The target was adenosylcobinamide kinase/adenosylcobinamide-phosphate guanylyltransferase from Butyrivibrio, an enzyme of cobalamin biosynthesis.

Target sequence: MELYVGGAFQGKKEYVDDTYRDIKELKWCNAENCDEAALFDCDAVYNYHERIRKQVLNGIDPEDKLCGLIDHNPDIIIVCDEVGCGVIPIDPKDRAYREAVGRCMCKAASKADKVIRIICGIGQVIK

Starting minibinder, 64 residues: SGSDYKEFIKRLARRALKRGYDELIDFLAENYDLLEQGEITFEEFMEKLKEFVEEHPEYEEVLQ

Predicted structure:
């Protein structure tokens, strides 16, 4: 699997589309709104951090779901916002969300063949 | 102009990444988000960048 991370408006999805332009047409799913069947059958997902947010709010273990997703779709491309630097959230739910995204991104990075951080539209190879 | 600022900022980001200027990288990423959200203009971005570089003179060469 491949992981693409960075700030909310850094151009992550566009970077992935540009990378695959001459390779294949990617089947995208919006991870915020799609069901598991769609995730298992897609090439790439975006907004994965919003899916983690919903899982945390509903008492679902996001790391467990991520591992299951990668097991069922081992070639998946995941686009996810980096959250959790800077201002400390006042709301405990926002802290739980930020921690969950961080743990999930560490887990995904450990399983990934490729990790790219997008900064101002520029890809930085992490792994 | 609108689209021209992206190429300018990309050049700065590339140079900052090559040199490992971590604080400049963070500054560029944060303010790029603000530009793309429409919260600041490119003129405001350039003013913030000028102030930032005044505190970090070593970053001046990236602007060339």
């Amino acid at each position: 699997m491949e992981l693409y991370v960075g700030g909310a408006f850094q151009g992550k999805k566009e970077y992935v589309d540009d990378t695959y332009r001459d390779i294949k047409e990617l089947k995208w799913c919006n991870a915020e709104n799609c069901d598991e069947a769609a995730l298992f059958d897609c090439d790439a997902v975006y907004n994965y951090h919003e899916r983690i947010r919903k899982q945390v709010l509903n008492g679902i273990d996001p790391e467990d779901k991520l591992c299951g997703l990668i097991d069922h779709n081992p070639d998946i491309i995941i686009v996810c916002d980096e959250v959790g630097c800077g201002v400390i959230p006042i709301d405990p739910k926002d802290r739980a969300y930020r921690e969950a995204v961080g743990r999930c991104m560490c887990k995904a990075a450990s399983k990934a063949d490729k990790v790219i951080r997008i900064i101002c539209g520029i890809g930085q190879v992490i792994k | 102009s609108g689209s021209d600022y992206k190429e300018f900022i990309k050049r700065l980001a590339r140079r900052a990444l090559k040199r490992g200027y971590d604080e400049l990288i963070d500054f560029l990423a944060e303010n790029y988000d603000l530009l793309e959200q429409g919260e600041i203009t490119f003129e405001e971005f350039m003013e913030k960048l000028k102030e930032f570089v005044e505190e970090h003179p070593e970053y001046e060469e990236v602007l060339q």

The site joined two stretches of the target: loop residues A8, F9 and Q10 with nearby helical E14, and strand residues I119, I122 and Q124 flanking a loop at C120 and G121. Binder helix 1 lay against the second stretch, while helix 2 reached both. All structures and binding changes here were computed rather than measured.

Variant 1 combined I9→M, A13→G, L17→V and D33→Y, and its predicted hold on the target loosened greatly. Binder I9 and A13 had rested on target C120, and L17 on target I122 and Q124. Binder D33 had hydrogen-bonded to target Q10 and the F9 backbone. No reliable pose emerged, and no single swap could be blamed.

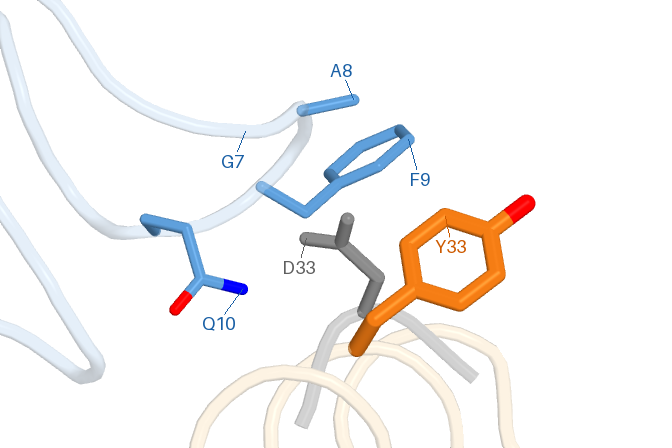
D33→Y near target F9 and Q10, with the old side chain gray, the new one orange and target residues blue. The close-ups each come from a single predicted structure, whose polar contacts are dashed; only those that persist from model to model count as bonds in the text.

For variant 2, K10→I, predicted affinity fell relative to the running best, still the starting design. The helix 1 lysine had lain against target I122. A β-branched residue may have suited the helix less well, but the new contacts were uncertain.

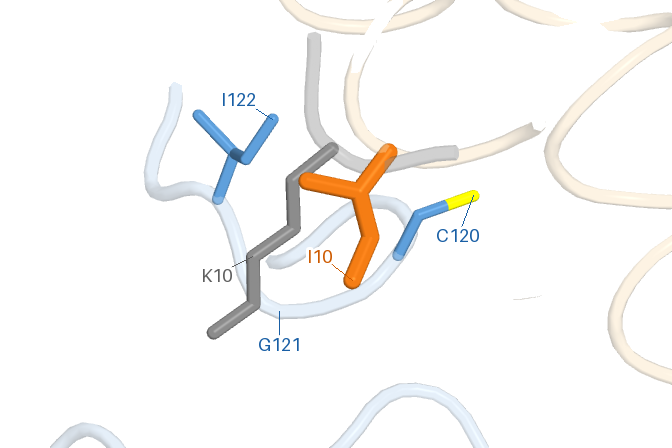
K10→I beside target C120, G121 and I122.

Variant 3, with K10→R, L17→Y, Y32→F and D33→N, strongly destabilized the modelled complex. The original residues had touched both stretches of the site, with binder Y32 spanning target F9, Q10 and C120. Although three swaps were conservative, the binder could not be placed with confidence.

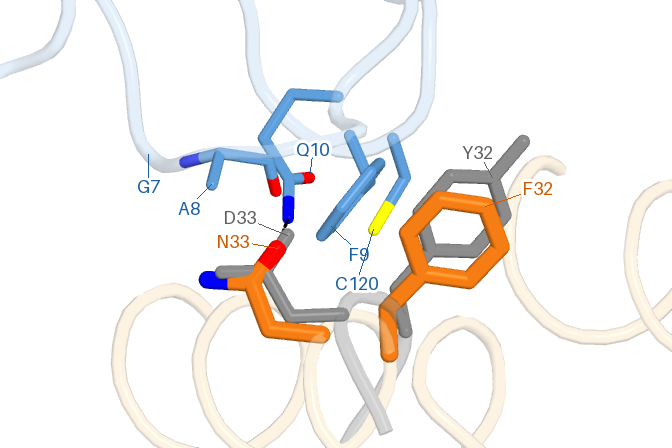
D33→N and Y32→F near target F9, Q10 and C120.

With K10→E in variant 4, the predicted hold loosened. Glutamate still touched target I122, but binder L17 lost contact with target Q124. The shorter, oppositely charged side chain may have shifted how helix 1 sat.

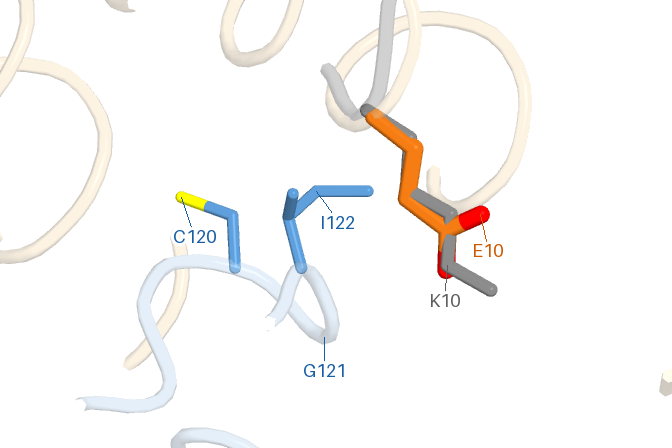
K10→E beside target C120, G121 and I122.

For variant 5, carrying G2→N, D33→A, K48→R and L63→V, predicted affinity rose sharply. Only position 33, in helix 2, was at the interface, where alanine gave up the aspartate's hydrogen bonds and just grazed target A8, F9 and Q10. Binder E36 also came near the like-charged target E14. Sparing a carboxylate the cost of shedding water may have helped, but no swap was tested alone. All four were carried forward in the new running best.

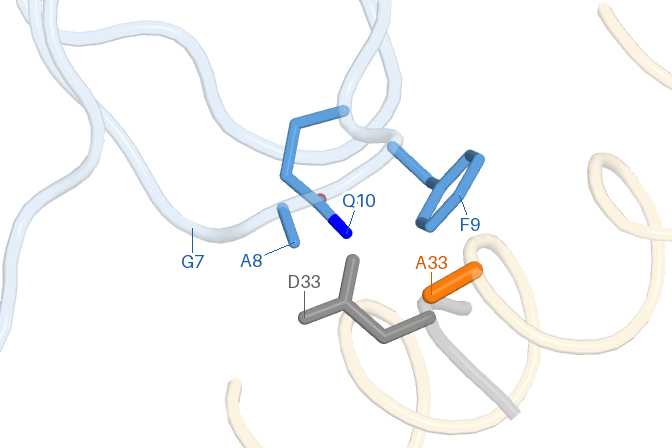
D33→A near target A8, F9 and Q10.

Variant 6, A13→I, destabilized the modelled complex. The helix 1 alanine had touched only target C120, whereas isoleucine also reached target I119 and I122, and binder E36 no longer sat near target E14. Despite these apparent gains, the extra bulk may have kept the helix from settling closely.

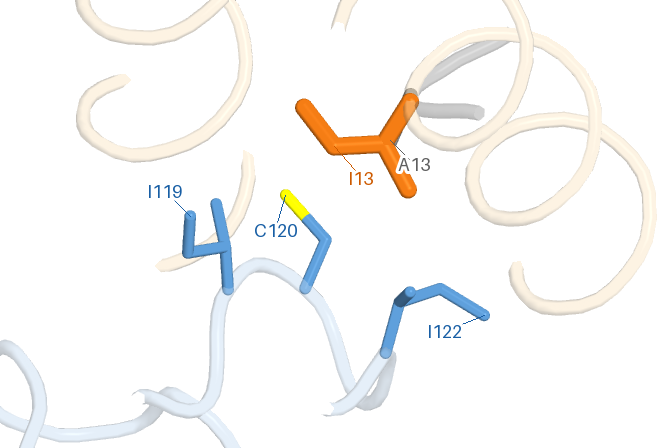
A13→I among target I119, C120 and I122.

With E7→P in variant 7, the predicted hold tightened. Neither residue, early in helix 1, made steady contact with the target. The close approach of binder E36 to target E14 disappeared, possibly easing repulsion, but that had also happened with A13→I, so the contacts gave no full explanation. This variant became the running best.

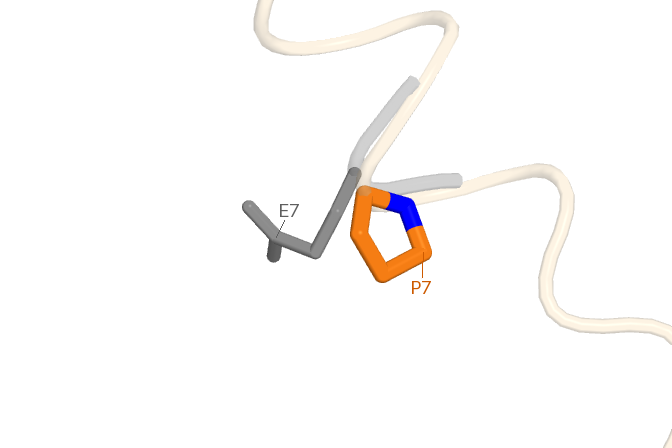
E7→P, with no target residue close enough to draw.

For variant 8, Y21→F, predicted affinity stayed about level. This binder loop position lay off the interface with or without its hydroxyl. Binder L17 gained a contact with target I119 to no evident benefit, and the swap was not kept.

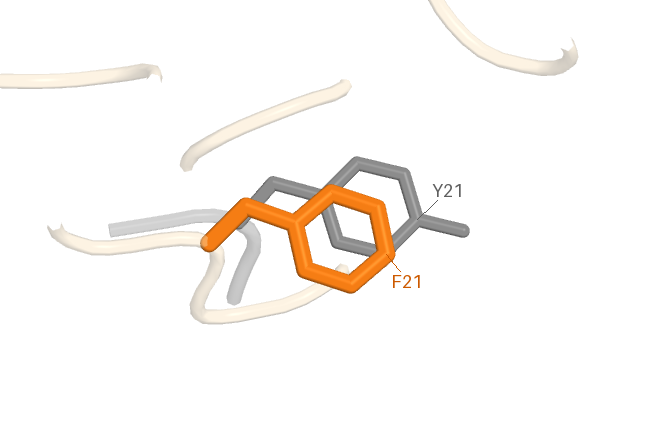
Y21→F, with no target residue within drawing range.

Variant 9 brought together K10→Y, I25→M, L28→F and Y32→L, and greatly destabilized the modelled complex. Position 10 traded target I122 for C120, position 32 lost target Q10, and binder I9 came off target C120. Positions 25 and 28 kept their partners. The lost contacts plausibly mattered, though their effects could not be separated.

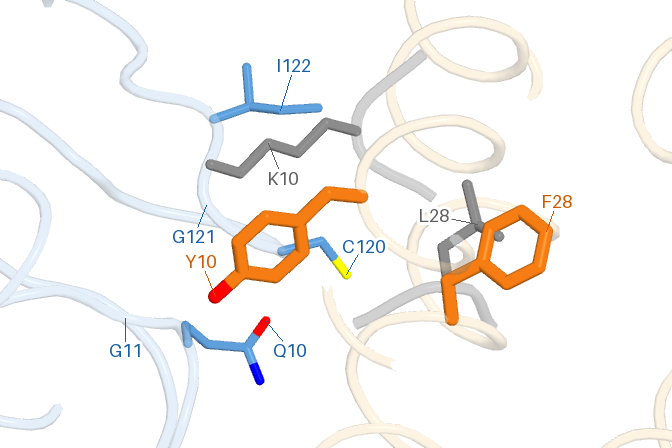
K10→Y and L28→F near target Q10, C120, G121 and I122.

With A29→E in variant 10, the predicted hold remained much the same. This helix 2 position kept its backbone hydrogen bond to target Q10. Glutamate added packing there, a hydrogen bond to the target G7 backbone and a salt bridge with target R117, but also approached target E82. Repulsion and desolvation may have cancelled the gains, and alanine stayed.

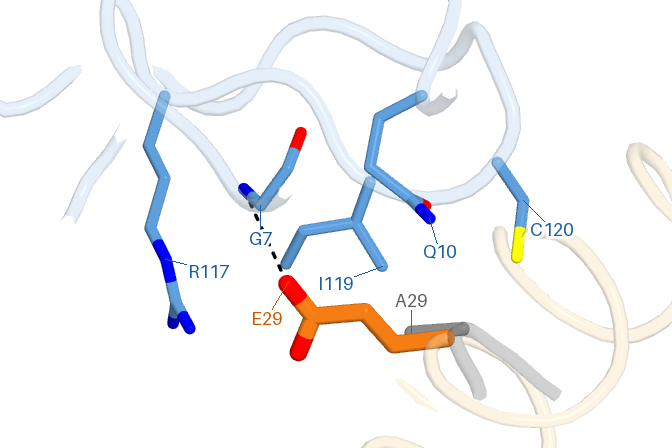
A29→E near target G7, Q10 and R117.

For variant 11, S3→N, computed affinity was about level with the running best. Both small polar residues sat in the binder's N-terminal loop without a lasting target contact. The swap was dropped.

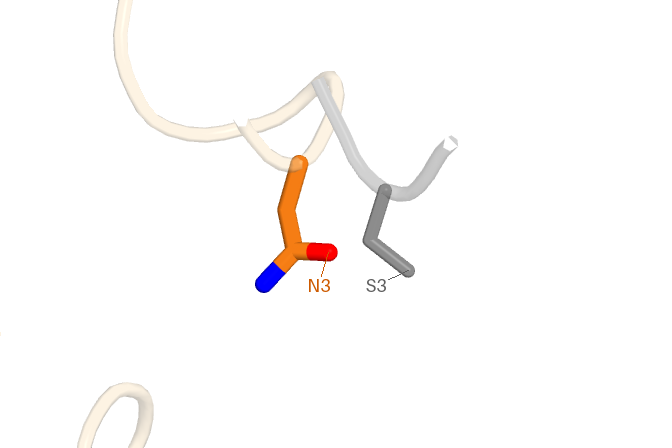
S3→N, with no target residue near enough to show.

Variant 12, with K10→Y, L17→N, L28→D and A29→L, severely destabilized the modelled complex and gave no dependable pose. Binder L17 had rested on target I122, and L28 had brushed target C120. Making both leucines polar could have harmed the interface or the binder's fold, though the other swaps also altered contact positions.

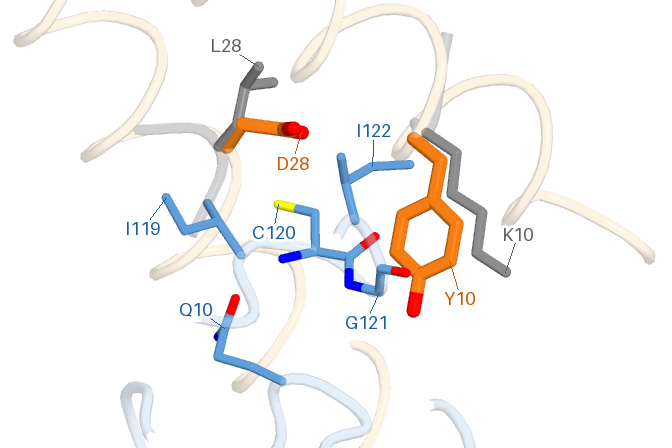
K10→Y and L28→D laid onto the earlier design's pose, near target Q10, C120 and I122.

With A13→W in variant 13, the predicted hold loosened drastically. Alanine had fitted against target C120, while the tryptophan variant had no trustworthy placement. Together with A13→I, this suggested that there was little room for a larger side chain.

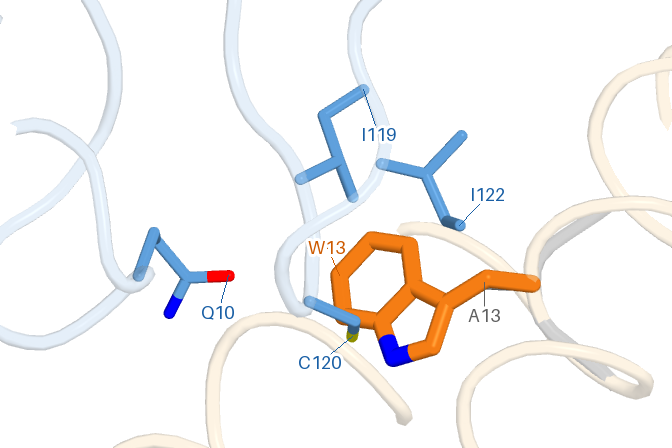
A13→W laid onto the earlier design's pose, near target I119, C120 and I122.

For variant 14, combining A13→M, R14→F, A29→Y and A33→I, predicted affinity fell steeply. Three alanines facing target C120 or the Q10 loop grew larger, and the arginine lying on target I122 became aromatic. Crowding was a reasonable guess, but the pose was too uncertain to confirm it.

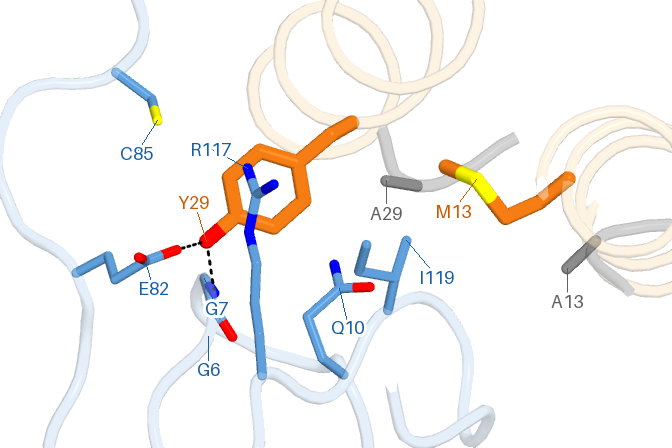
A29→Y and A13→M near target G7, Q10, R117 and I119.

Variant 15, with I9→V, R14→K, A33→G and Q37→L, strongly destabilized the modelled complex. Positions 9, 14 and 37 still met target C120, I122 and F9 respectively, and position 33 lost only a faint touch on target A8. The contacts did not explain so large a loss. Glycine might have weakened helix 2, or valine loosened the packing.

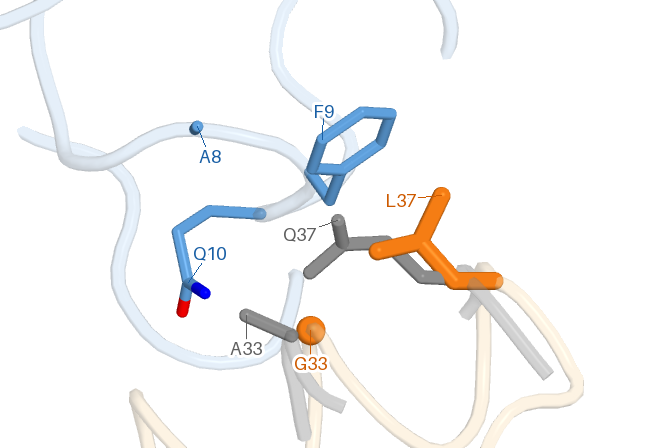
A33→G and Q37→L beside target A8, F9 and Q10.

With Y32→F in variant 16, the predicted hold was about unchanged. Phenylalanine lay against target Q10 and C120 as tyrosine had, suggesting that the hydroxyl contributed little. The running best kept tyrosine.

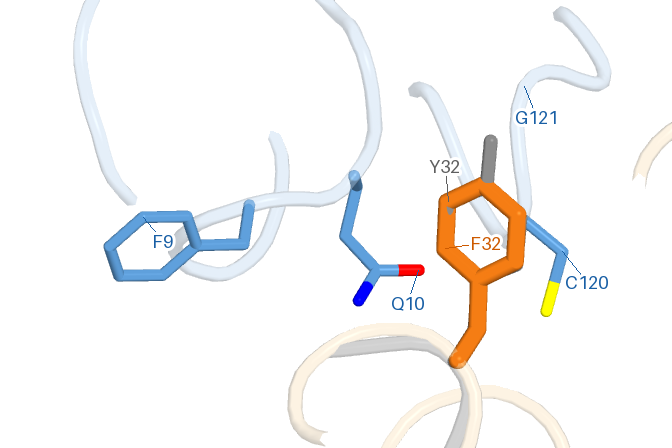
Y32→F beside target Q10 and C120.

For variant 17, Y32→Q, predicted affinity dropped far below the running best. Glutamine kept target C120 and hydrogen-bonded to the target F9 backbone, but lost the packing on target Q10. Binder A33 settled against target F9, while binder K10 left target G121. Given the tolerance for phenylalanine, the aromatic ring seemed worth more than a new hydrogen bond.

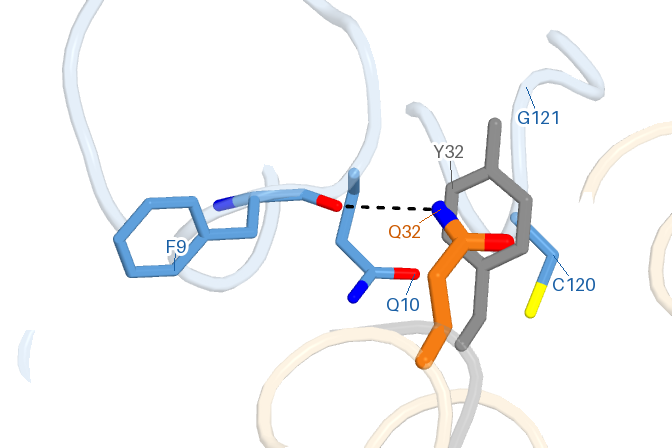
Y32→Q beside target F9, Q10 and C120.

Variant 18, carrying L17→Y, A29→Q, Y32→T and Q37→L, greatly destabilized the modelled complex. The replaced residues had met target I122, Q10, C120 and F9, and their successors could not be placed reliably. Losing the ring at position 32 was a plausible contributor, though it was not isolated here.

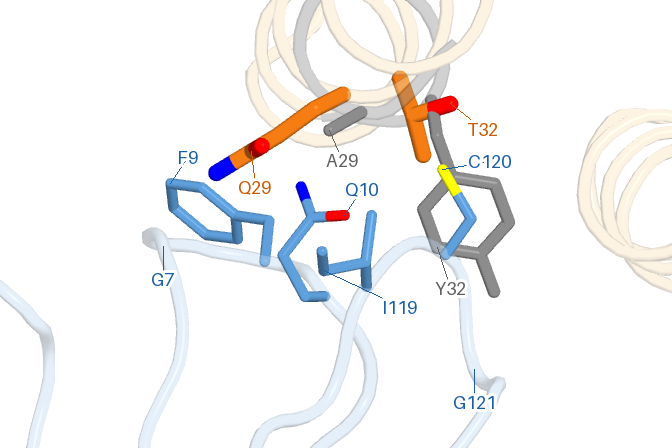
A29→Q and Y32→T near target F9, Q10 and C120.

The overall best was variant 7, carrying G2→N, E7→P, D33→A, K48→R and L63→V. It had a confidently modelled interface and was predicted to bind far better than the start.

Final sequence: SNSDYKPFIKRLARRALKRGYDELIDFLAENYALLEQGEITFEEFMERLKEFVEEHPEYEEVVQ

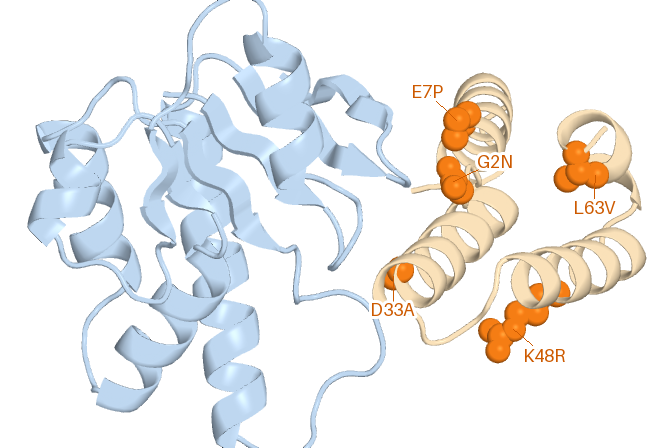
The whole final complex, with the target pale blue, the binder pale orange and side chains that differ from the start as orange spheres.

The predictions favored a binder that packed closely over the target's I119 to I122 stretch. Binder I9 and A13 covered target C120, and binder I25 met target I119. Binder L17 and the long side chains of K10 and R14 lay on target I122, with K10 also reaching target G121. Across the site, binder E36 and Q37 rested on target F9, the binder A29 backbone bonded to target Q10, and binder K6 formed a salt bridge with target E14. Many of these positions were never varied alone.

The clearest predicted preferences were for a small residue at 13, an aromatic ring at 32, and lysine over isoleucine or glutamate at 10. Proline at 7 helped without touching the target, alanine at 33 was supported only as part of a group, and position 29 accepted alanine or glutamate. The predictions argued against adding bulk at 13, trading the ring at 32 for a polar group, or assuming that extra hydrogen bonds and salt bridges would tighten binding.